Researcher: The face of the target that the binder covers is built mostly from helices, with a greasy middle of methionine, leucine, phenylalanine and tryptophan and charged residues around it. The target is an HxlR-family transcriptional regulator from Candidatus Micrarchaeota, possibly just one domain of it. The binder is a 65-residue minibinder, two helices after a short loop.
Target sequence: MEEDAKQKCKTMDYMLDVFGKKWATRIFLRLLYAEKKMGFNEILRATPGINPKMLSDRLKSLEKHGLIKREVETSPIRTYYSLTEAGRDFRGAIEAMLAWNKKWDVITHSKNP
Starting binder sequence: PLKHLTEEQIDIVDEVADLFLTRAAELKEELKNGPEDPEETARELMDVMDTFFDLIKDFAEYLNQ

Predicted starting complex, target first:
């Protein structure tokens, strides 16, 4: 039957559940391309306009879906976030989206400087 | 391969992902609400999904170019 279509539907539902929420993609990208793990307040400052409750909810969602991990250090006590191996696998998709956009000139922010 | 993104690139990726995800969500909602042509609406949803899935699935080609 349409096993391939069922797989695509499940993947889309996953993507909608994670990235269909405001701020989720931007938070994920900050972590994906960060040179090191980031604390909660670092992410908050890097994501203008978000409030702490929204950030907490988005981080919990990304963690629940296996894209980031939360680690607690104890001297001093600090919480850090970083990508899982599965989360890091999205770098190719990010580059593909940028290339697709450039090829088809879909979203333009200043093409002729 | 990219080592970091500019703010413009972050905006572009966010907007591209939102384009596909928002359209998919709209079509799913339309299916729930009884569209005039359910089969065409479902076909459009599958087309959006196929396109987005190809971007996610084929990322290795861009890494090697």
């Amino acid at each position: 039957m349409e096993e391939d279509a069922k797989q695509k539907c499940k993947t889309m539902d996953y993507m909608l559940d994670v990235f269909g929420k405001k701020w989720a993609t931007r938070i994920f990208l900050r972590l994906l391309y960060a040179e090191k793990k980031m604390g909660f307040n670092e992410i908050l400052r890097a994501t203008p306009g978000i409030n702490p409750k929204m950030l907490s909810d988005r981080l919990k969602s990304l963690e629940k879906h296996g894209l980031i991990k939360r680690e607690v250090e104890t001297s001093p006590i600090r919480t850090y976030y970083s990508l899982t191996e599965a989360g890091r696998d999205f770098r190719g998709a990010i580059e593909a989206m940028l290339a697709w956009n450039k090829k088809w000139d879909v979203i333009t922010h200043s093409k002729n400087p | 391969p990219l080592k970091h993104l500019t703010e413009e690139q972050i905006d572009i990726v966010d907007e591209v992902a939102d384009l596909f995800l928002t359209r998919a969500a709209e079509l799913k909602e339309e299916l729930k609400n009884g569209p005039e042509d359910p089969e065409e609406t479902a076909r459009e949803l599958m087309d959006v999904m196929d396109t987005f899935f190809d971007l996610i699935k084929d990322f290795a080609e861009y890494l090697n170019q």

Modeller: Every structure here is computed, and every verdict on binding is read from those models; nothing has been measured. In the starting model, the binder's first helix sets Ile12, Val13, Val16, Leu19 and Phe20 against the target's Leu98, Met97 and Trp100, while Leu21 reaches the target's Met15, Leu16 and Phe19. The second helix lays Met49, Phe52 and Ile56 along the target's Met12 and Met15. Around them, binder acids Glu7, Asp11 and Asp50 pair with the target's Arg30, Arg26 and Lys8.

Researcher: Trial 1 is Glu15Gln with Phe53Trp. Glu15 lies against the target's Ile107 and hydrogen-bonds to His109; Phe53 covers the target's Lys8 and Thr11. With both swaps, is binding predicted to tighten or loosen?

Modeller: Tighten, by the look of it, so both swaps carry forward. Gln15 keeps Ile107 but loses the His109 bond. Trp53 holds Lys8 and Thr11 and adds the target's Gln7. The broader aromatic ring probably helps, though the pair is untested apart.

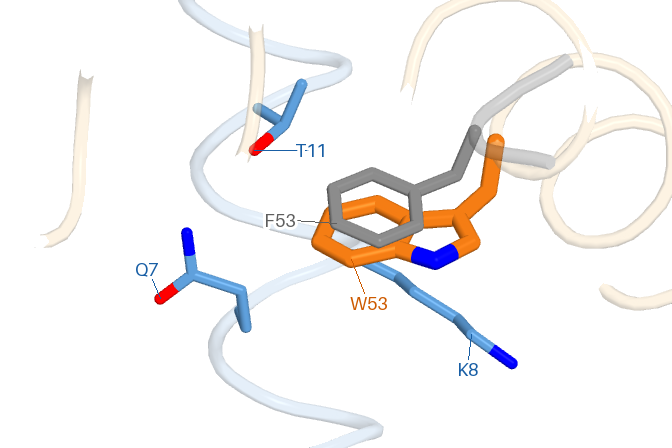
Phe53Trp beside the target's Gln7, Lys8 and Thr11, with the old side chain gray, the new one orange and the target's residues blue. Here and below, any dashes link polar atoms that lie close in one sampled model; the text follows the consensus of the predictions, so the two can differ.

Researcher: Trial 2 is Val16Ile with Phe52Tyr. Val16 touches the target's Met97, Trp100 and Asn101; Phe52 sits on Met12, Met15 and Met97. Would this variant be expected to beat the incumbent?

Modeller: Probably not; it is predicted to fall short, and the incumbent stays. Yet Ile16 and Tyr52 keep all the target contacts of the residues they replace. Binder Leu55 does lose the target's Ala96, but the contacts don't really explain the result.

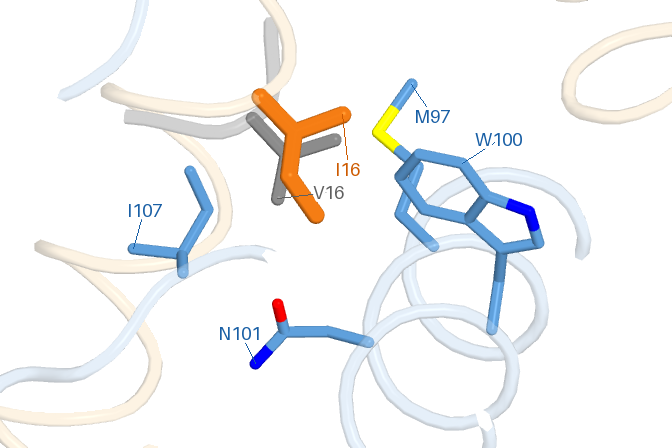
Val16Ile beside the target's Met97, Trp100, Asn101 and Ile107.

Researcher: Trial 3 is Pro1Ser with Ala17Met. Pro1 only grazes the target's Glu95, and Ala17 has slight contact with Thr25 and Met97. Does the model tighten or loosen?

Modeller: The modelled complex tightens, and both swaps join the incumbent. Ser1 still only grazes Glu95. Met17 now lies against the target's Met15, Phe19, Phe90 and Met97. A long, nonpolar side chain in a greasy spot is the likelier source of the gain, but the two swaps arrive together.

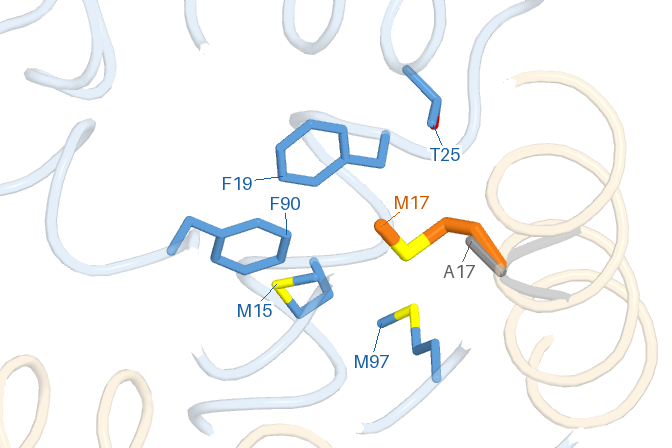
Ala17Met beside the target's Met15, Phe19, Thr25, Phe90 and Met97.

Researcher: Trial 4 is Ile12Val with Val16Pro. Ile12 rests on the target's Leu98 and Asn101, and Val16 now on Met97 and Trp100. Is binding predicted to survive?

Modeller: No, it's greatly reduced, and the incumbent stands. The model no longer settles on a way for the binder to sit, so there are no new contacts to trust. Proline disrupts helices, and position 16 is in the middle of one, so Val16Pro is the natural suspect, though not an isolated one.

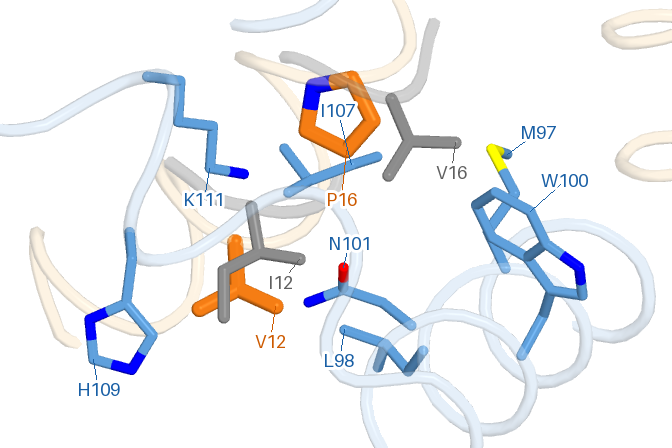
Ile12Val and Val16Pro beside the target's Met97, Leu98, Trp100, Asn101, Ile107, His109 and Lys111.

Researcher: Trial 5 is Ile12Thr with Leu21Val. Ile12 has the same partners, Leu98 and Asn101; Leu21 covers the target's Met15, Leu16 and Phe19. Tighter or looser, on prediction?

Modeller: Looser, by the look of it, so neither swap is kept. Thr12 holds both partners and even gains a hydrogen bond to the target's His109. Val21 keeps Met15 and Leu16 but loses Phe19. The shorter side chain at 21 may cost greasy contact, though Thr12, being more polar, could also contribute.

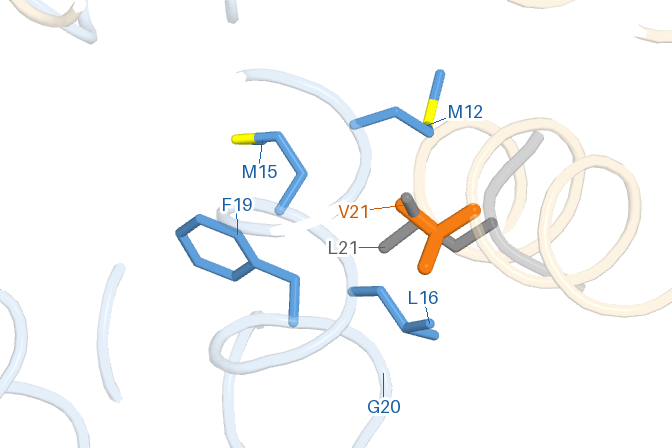
Leu21Val beside the target's Met12, Met15, Leu16, Phe19 and Gly20.

Researcher: Trial 6 is Leu5Tyr with Asp11Glu. Leu5, in the loop, nestles among the target's Leu29, Tyr33 and Ile94; Asp11 forms a salt bridge with Arg26. Would this variant be expected to outdo the incumbent?

Modeller: Probably not; it is predicted to fall short, and the incumbent is unchanged. Glu11 keeps the salt bridge. Tyr5 holds only Tyr33, and nearby Leu2 loses its backbone hydrogen bonds to the target's Arg91 and Glu95. A bulkier, more polar residue seems to suit this greasy pocket less well than leucine.

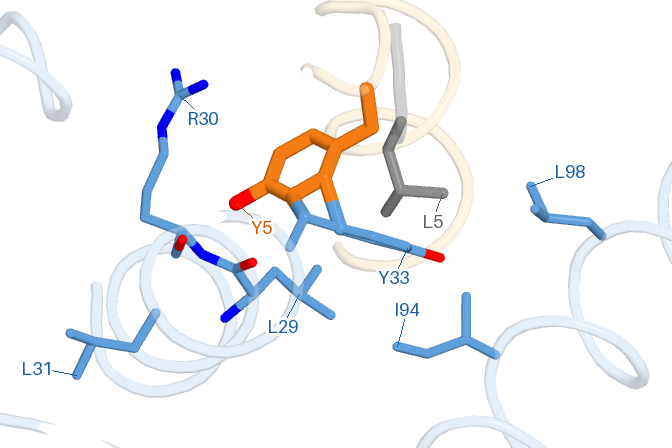
Leu5Tyr beside the target's Leu29, Arg30, Leu31, Tyr33, Ile94 and Leu98.

Researcher: Trial 7 is Glu8Arg with Gln15Glu, the second restoring the starting residue. Glu8 lies against the target's His109, and Gln15 against Ile107. What does the model do?

Modeller: Neither tightens nor loosens noticeably; the prediction is about even, and the incumbent stays. Arg8 has only slight contact with His109 and Lys111, perhaps because it shares Lys111's positive charge. Glu15 still covers Ile107. Any effects are small or cancel out.

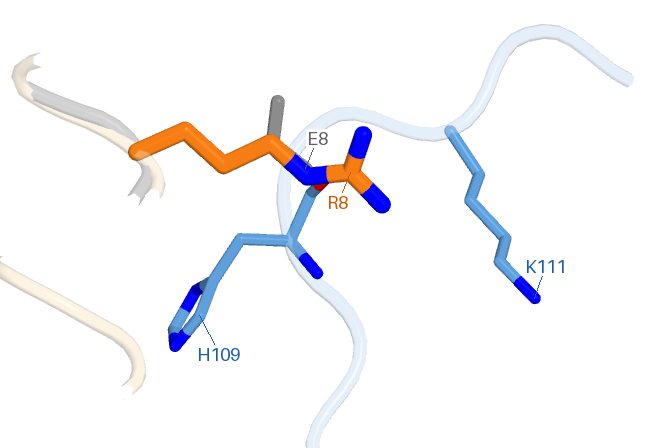
Glu8Arg beside the target's His109 and Lys111.

Researcher: Trial 8 is Gln9Phe with Met49Phe. Gln9 touches the target's Leu98; Met49 lies over Lys8, Cys9 and Met12. Is binding preserved in the prediction?

Modeller: No, it's sharply reduced, and neither swap is carried forward. The predicted placement of the binder becomes unreliable. Two rigid, bulky rings may be hard to fit where slimmer side chains sat, but nothing shows which one does the harm.

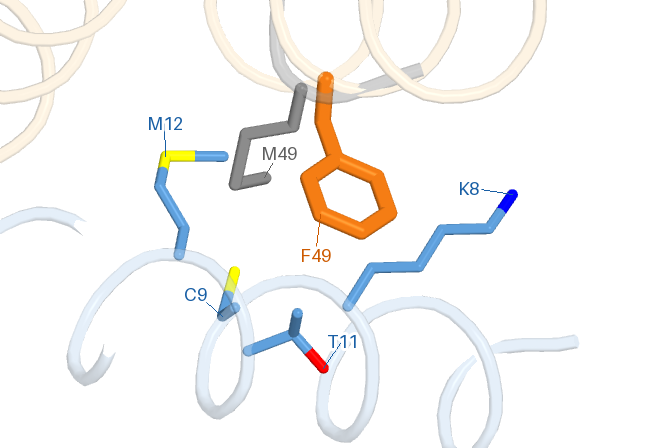
Met49Phe beside the target's Lys8, Cys9, Thr11 and Met12.

Researcher: Trial 9 is Asp11Tyr with Asn64Asp. Asp11 pairs with the target's Arg26; Asn64 lies against Gln7 and hydrogen-bonds to Thr11. Is binding predicted to tighten or loosen?

Modeller: Seemingly neither, so the incumbent holds. Tyr11 gives up the salt bridge and lies against the target's Ile107, His109 and Ser110 instead. Asp64 stays with Gln7, now hydrogen-bonded to it, but loses Thr11. New surface contact may be making up for the lost charge pairing.

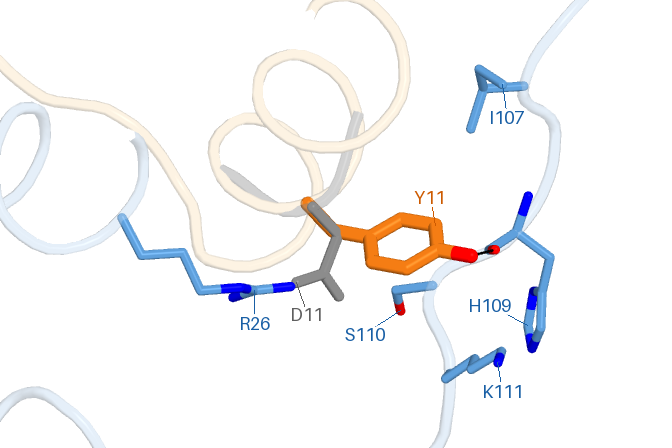
Asp11Tyr beside the target's Arg26, Ile107, His109, Ser110 and Lys111.

Researcher: Trial 10 is Val16Ala with Leu21Asn. Val16 touches the target's Met97 and Trp100; Leu21 touches Met15, Leu16 and Phe19. Would this be expected to beat the incumbent?

Modeller: Probably not; it is predicted to fall far short, and the incumbent remains. Ala16 merely brushes Trp100 and Ile107. Asn21 hydrogen-bonds to the backbone of the target's Phe19 and sits by Leu16 and Gly20, but loses Met15. Both swaps remove nonpolar surface, and one hydrogen bond apparently doesn't repay that.

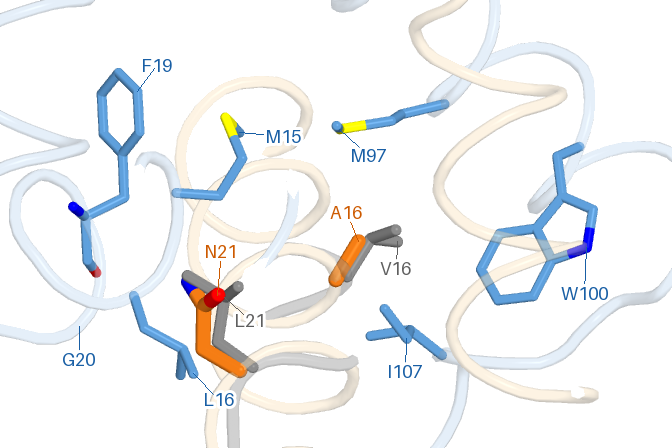
Leu21Asn and Val16Ala beside the target's Met15, Leu16, Phe19, Gly20, Met97, Trp100 and Ile107.

Researcher: Trial 11 is Met49Ile with Ala60Val. Met49 covers the target's Lys8, Cys9 and Met12, and Ala60 only skims Thr11. Does the modelled complex tighten or loosen?

Modeller: Neither; it is predicted to be about as good, and the incumbent is kept. Ile49 retains all three partners, and Val60 makes light contact with Gln7 and Thr11. One nonpolar side chain replacing another at 49 plausibly changes little.

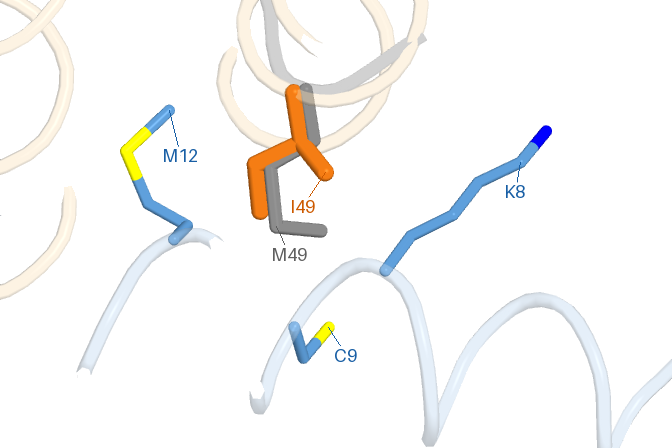
Met49Ile beside the target's Lys8, Cys9 and Met12.

Researcher: Trial 12 is Val16Asp with Leu21Val. The old residues have the contacts already described: Val16 with the target's Met97 and Trp100, Leu21 with Met15, Leu16 and Phe19. Is binding predicted to be preserved?

Modeller: No, it's heavily reduced, and the incumbent stays. The model finds no dependable position for the binder. Leu21Val also appears in trial 5, where the loss is milder and the binder stays placed. That points towards Asp16, a charge set among greasy residues, without proving it.

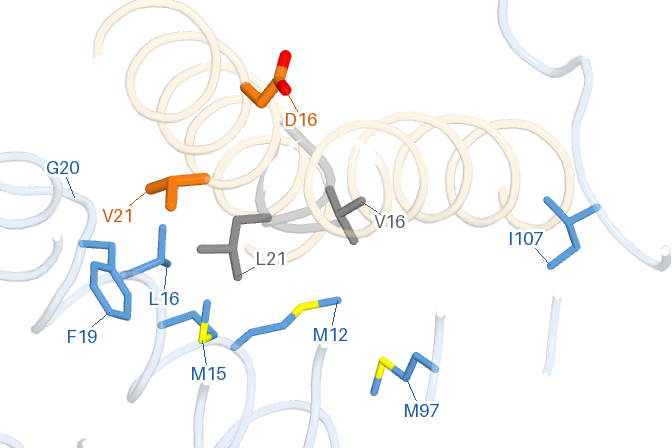
Leu21Val and Val16Asp beside the target's Met12, Met15, Leu16, Phe19, Gly20, Met97 and Ile107.

Researcher: Trial 13 is Leu19Ile with Met49Glu. Leu19 leans on the target's Trp100; Met49 covers Lys8, Cys9 and Met12. Tighter or looser, on prediction?

Modeller: Seemingly neither, and the incumbent is unchanged. Ile19 leaves Trp100 and lightly touches Val106 and Ile107. Glu49 keeps Cys9 and Met12 but not Lys8, despite the opposite charges. The contacts alone would suggest a loss, so they don't explain the even result.

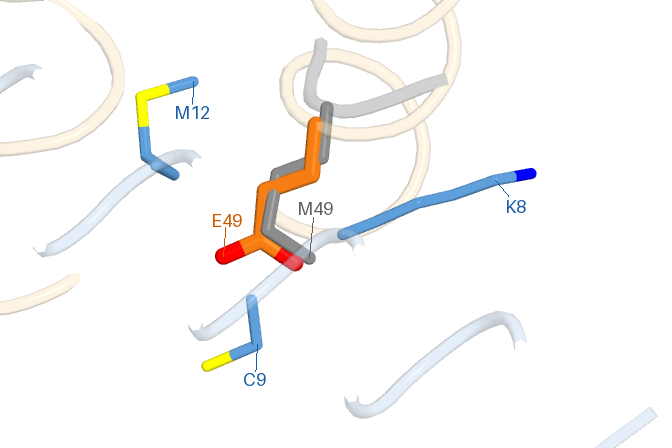
Met49Glu beside the target's Lys8, Cys9 and Met12.

Researcher: Trial 14 is Val16Ile, Ala42Lys and Tyr62Arg. Val16 touches the target's Met97 and Trp100, Ala42 has no lasting target contact, and Tyr62 lies against Ala86. Would the variant be expected to beat the incumbent?

Modeller: Probably not; they'd be about even, so the incumbent stays. Ile16 adds the target's Asn101 and Ile107, while binder Leu19 loses Trp100 and Phe52 loses Met97. Neither Lys42 nor Arg62 makes a lasting contact. Gains and losses may simply offset each other.

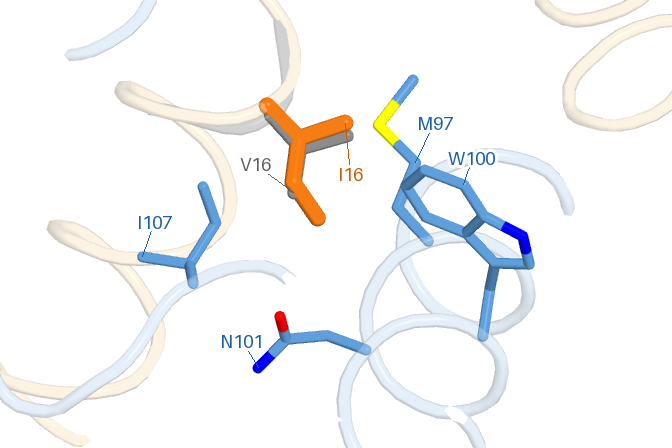
Val16Ile beside the target's Met97, Trp100, Asn101 and Ile107.

Researcher: Trial 15 is Asp50Glu, Phe52Gln and Phe59His. Asp50 pairs with the target's Lys8, Phe52 covers Met12, Met15 and Met97, and Phe59 sits among Tyr14, Leu67, Asp89 and Phe90. What happens in the model?

Modeller: The complex loosens badly in the prediction, and none of the three is kept. Glu50 retains its salt bridge. Gln52 loses Met97, and His59 abandons all its old partners for the target's Gly92 and Ala93. Replacing two greasy rings with more polar side chains is the probable cause, with the shares unknown.

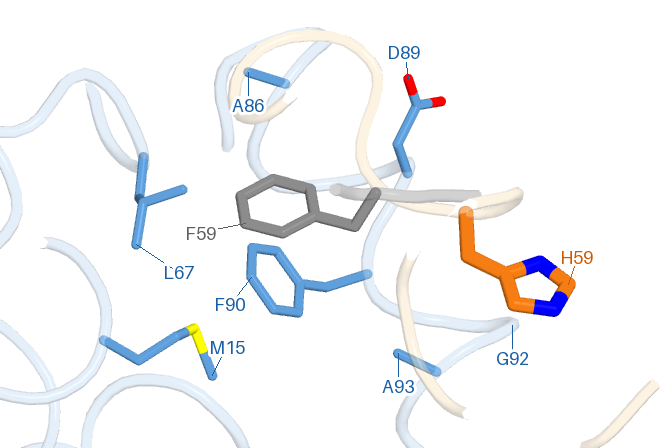
Phe59His beside the target's Met15, Leu67, Ala86, Asp89, Phe90, Gly92 and Ala93.

Researcher: Trial 16 is Phe52Tyr with Phe59Tyr. Phe52 and Phe59 have the contacts just given. Is binding predicted to be preserved?

Modeller: No, it's reduced, and the incumbent remains. Tyr52 keeps Met12, Met15 and Met97, whereas Tyr59 has only slight contact with Phe90. The added polarity may suit position 59 poorly, and the contacts make it the stronger suspect of the two.

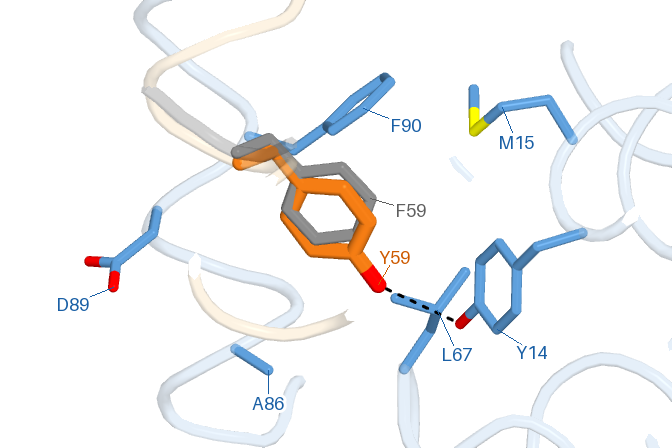
Phe59Tyr beside the target's Tyr14, Met15, Leu67, Ala86, Asp89 and Phe90.

Researcher: Trial 17 is Leu2Glu with Met17Tyr. Leu2 lies against the target's Glu95 and makes backbone hydrogen bonds to Arg91 and Glu95; Met17 covers Met15, Phe19, Phe90 and Met97. Is binding predicted to tighten or loosen?

Modeller: Loosen, and by a lot; the incumbent stays. The binder's position can no longer be predicted with confidence. Glu2 would put a negative charge near the target's Glu95, which could repel it, but Met17Tyr might be equally to blame.

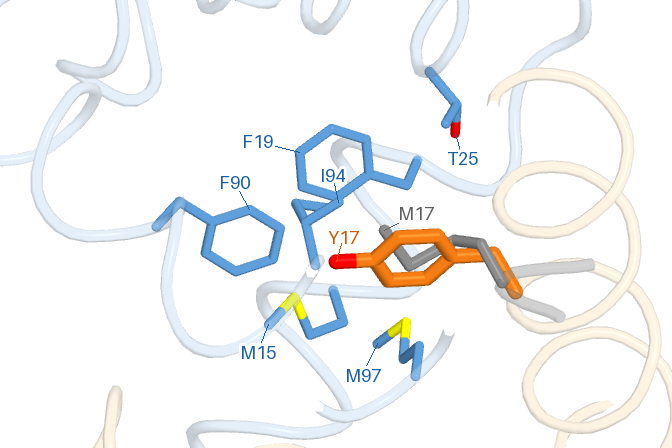
Met17Tyr beside the target's Met15, Phe19, Thr25, Phe90, Ile94 and Met97.

Researcher: Trial 18 is Ala24Ile, Phe52Tyr and Tyr62Arg. Ala24 touches the target's Met12, Phe52 covers Met12, Met15 and Met97, and Tyr62 lies against Ala86. Would this variant be expected to beat the incumbent?

Modeller: Most likely, yes, and all three swaps carry forward. Ile24 stays on Met12 and Tyr52 keeps its three methionines. Arg62 now forms salt bridges with the target's Glu85 and Asp89. That pairing of opposite charges is the clearest new contact, though the swaps aren't separated.

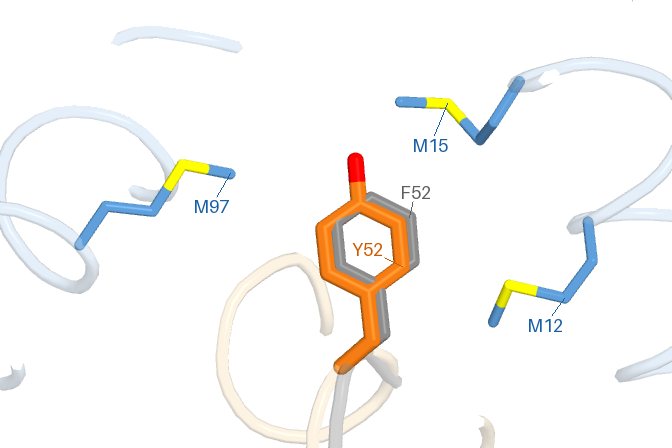
Phe52Tyr beside the target's Met12, Met15 and Met97.

Researcher: Which design comes out on top overall?

Modeller: The trial 18 variant, predicted to be far better than the start. It carries Pro1Ser, Glu15Gln, Ala17Met, Ala24Ile, Phe52Tyr, Phe53Trp and Tyr62Arg.
Final binder sequence: SLKHLTEEQIDIVDQVMDLFLTRIAELKEELKNGPEDPEETARELMDVMDTYWDLIKDFAERLNQ

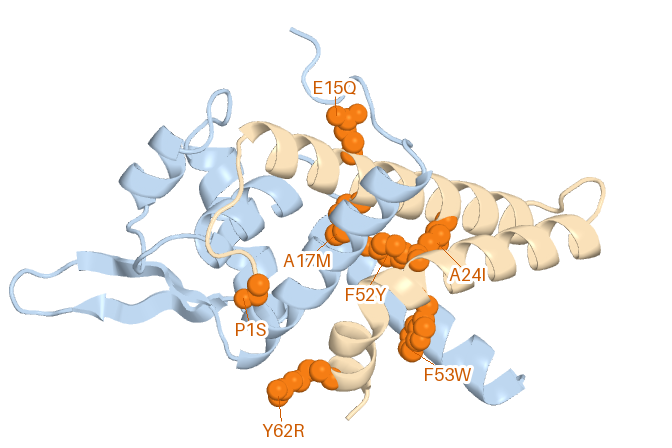
The whole final complex, with the target pale blue, the binder pale orange and the side chains that differ from the start as orange spheres.

Researcher: So what does this target want from a binder?

Modeller: The predictions favor a nonpolar core. On the first helix, that means a branched nonpolar residue at 16, leucine at 21 and methionine at 17. Valine and isoleucine both keep the binder placed at 16, while every trial with alanine, aspartate or proline there does far worse. Each trial that replaces Leu21 also loses ground, always with a partner swap. In the loop, Leu5 looks better than tyrosine.

On the second helix, keep phenylalanine at 59, since the histidine and tyrosine trials both fall behind, and favor tryptophan at 53. Position 52 accepts tyrosine in the best design, but the same swap sits in two losing trials, so its own effect is unclear. Position 49 tolerates isoleucine and even glutamate in mixed trials; phenylalanine is riskier.

Around the edge, match charges: acids at 7, 11 and 50 for the target's Arg30, Arg26 and Lys8, and arginine at 62 for Glu85 and Asp89. Arg62 makes no lasting contact in trial 14, so that bridge isn't guaranteed, and Asp11Tyr breaks even, so that one may not be essential. Above all, avoid proline or charge in the middle of the first helix, polar replacements in the greasy core, and an acid at position 2 beside the target's Glu95.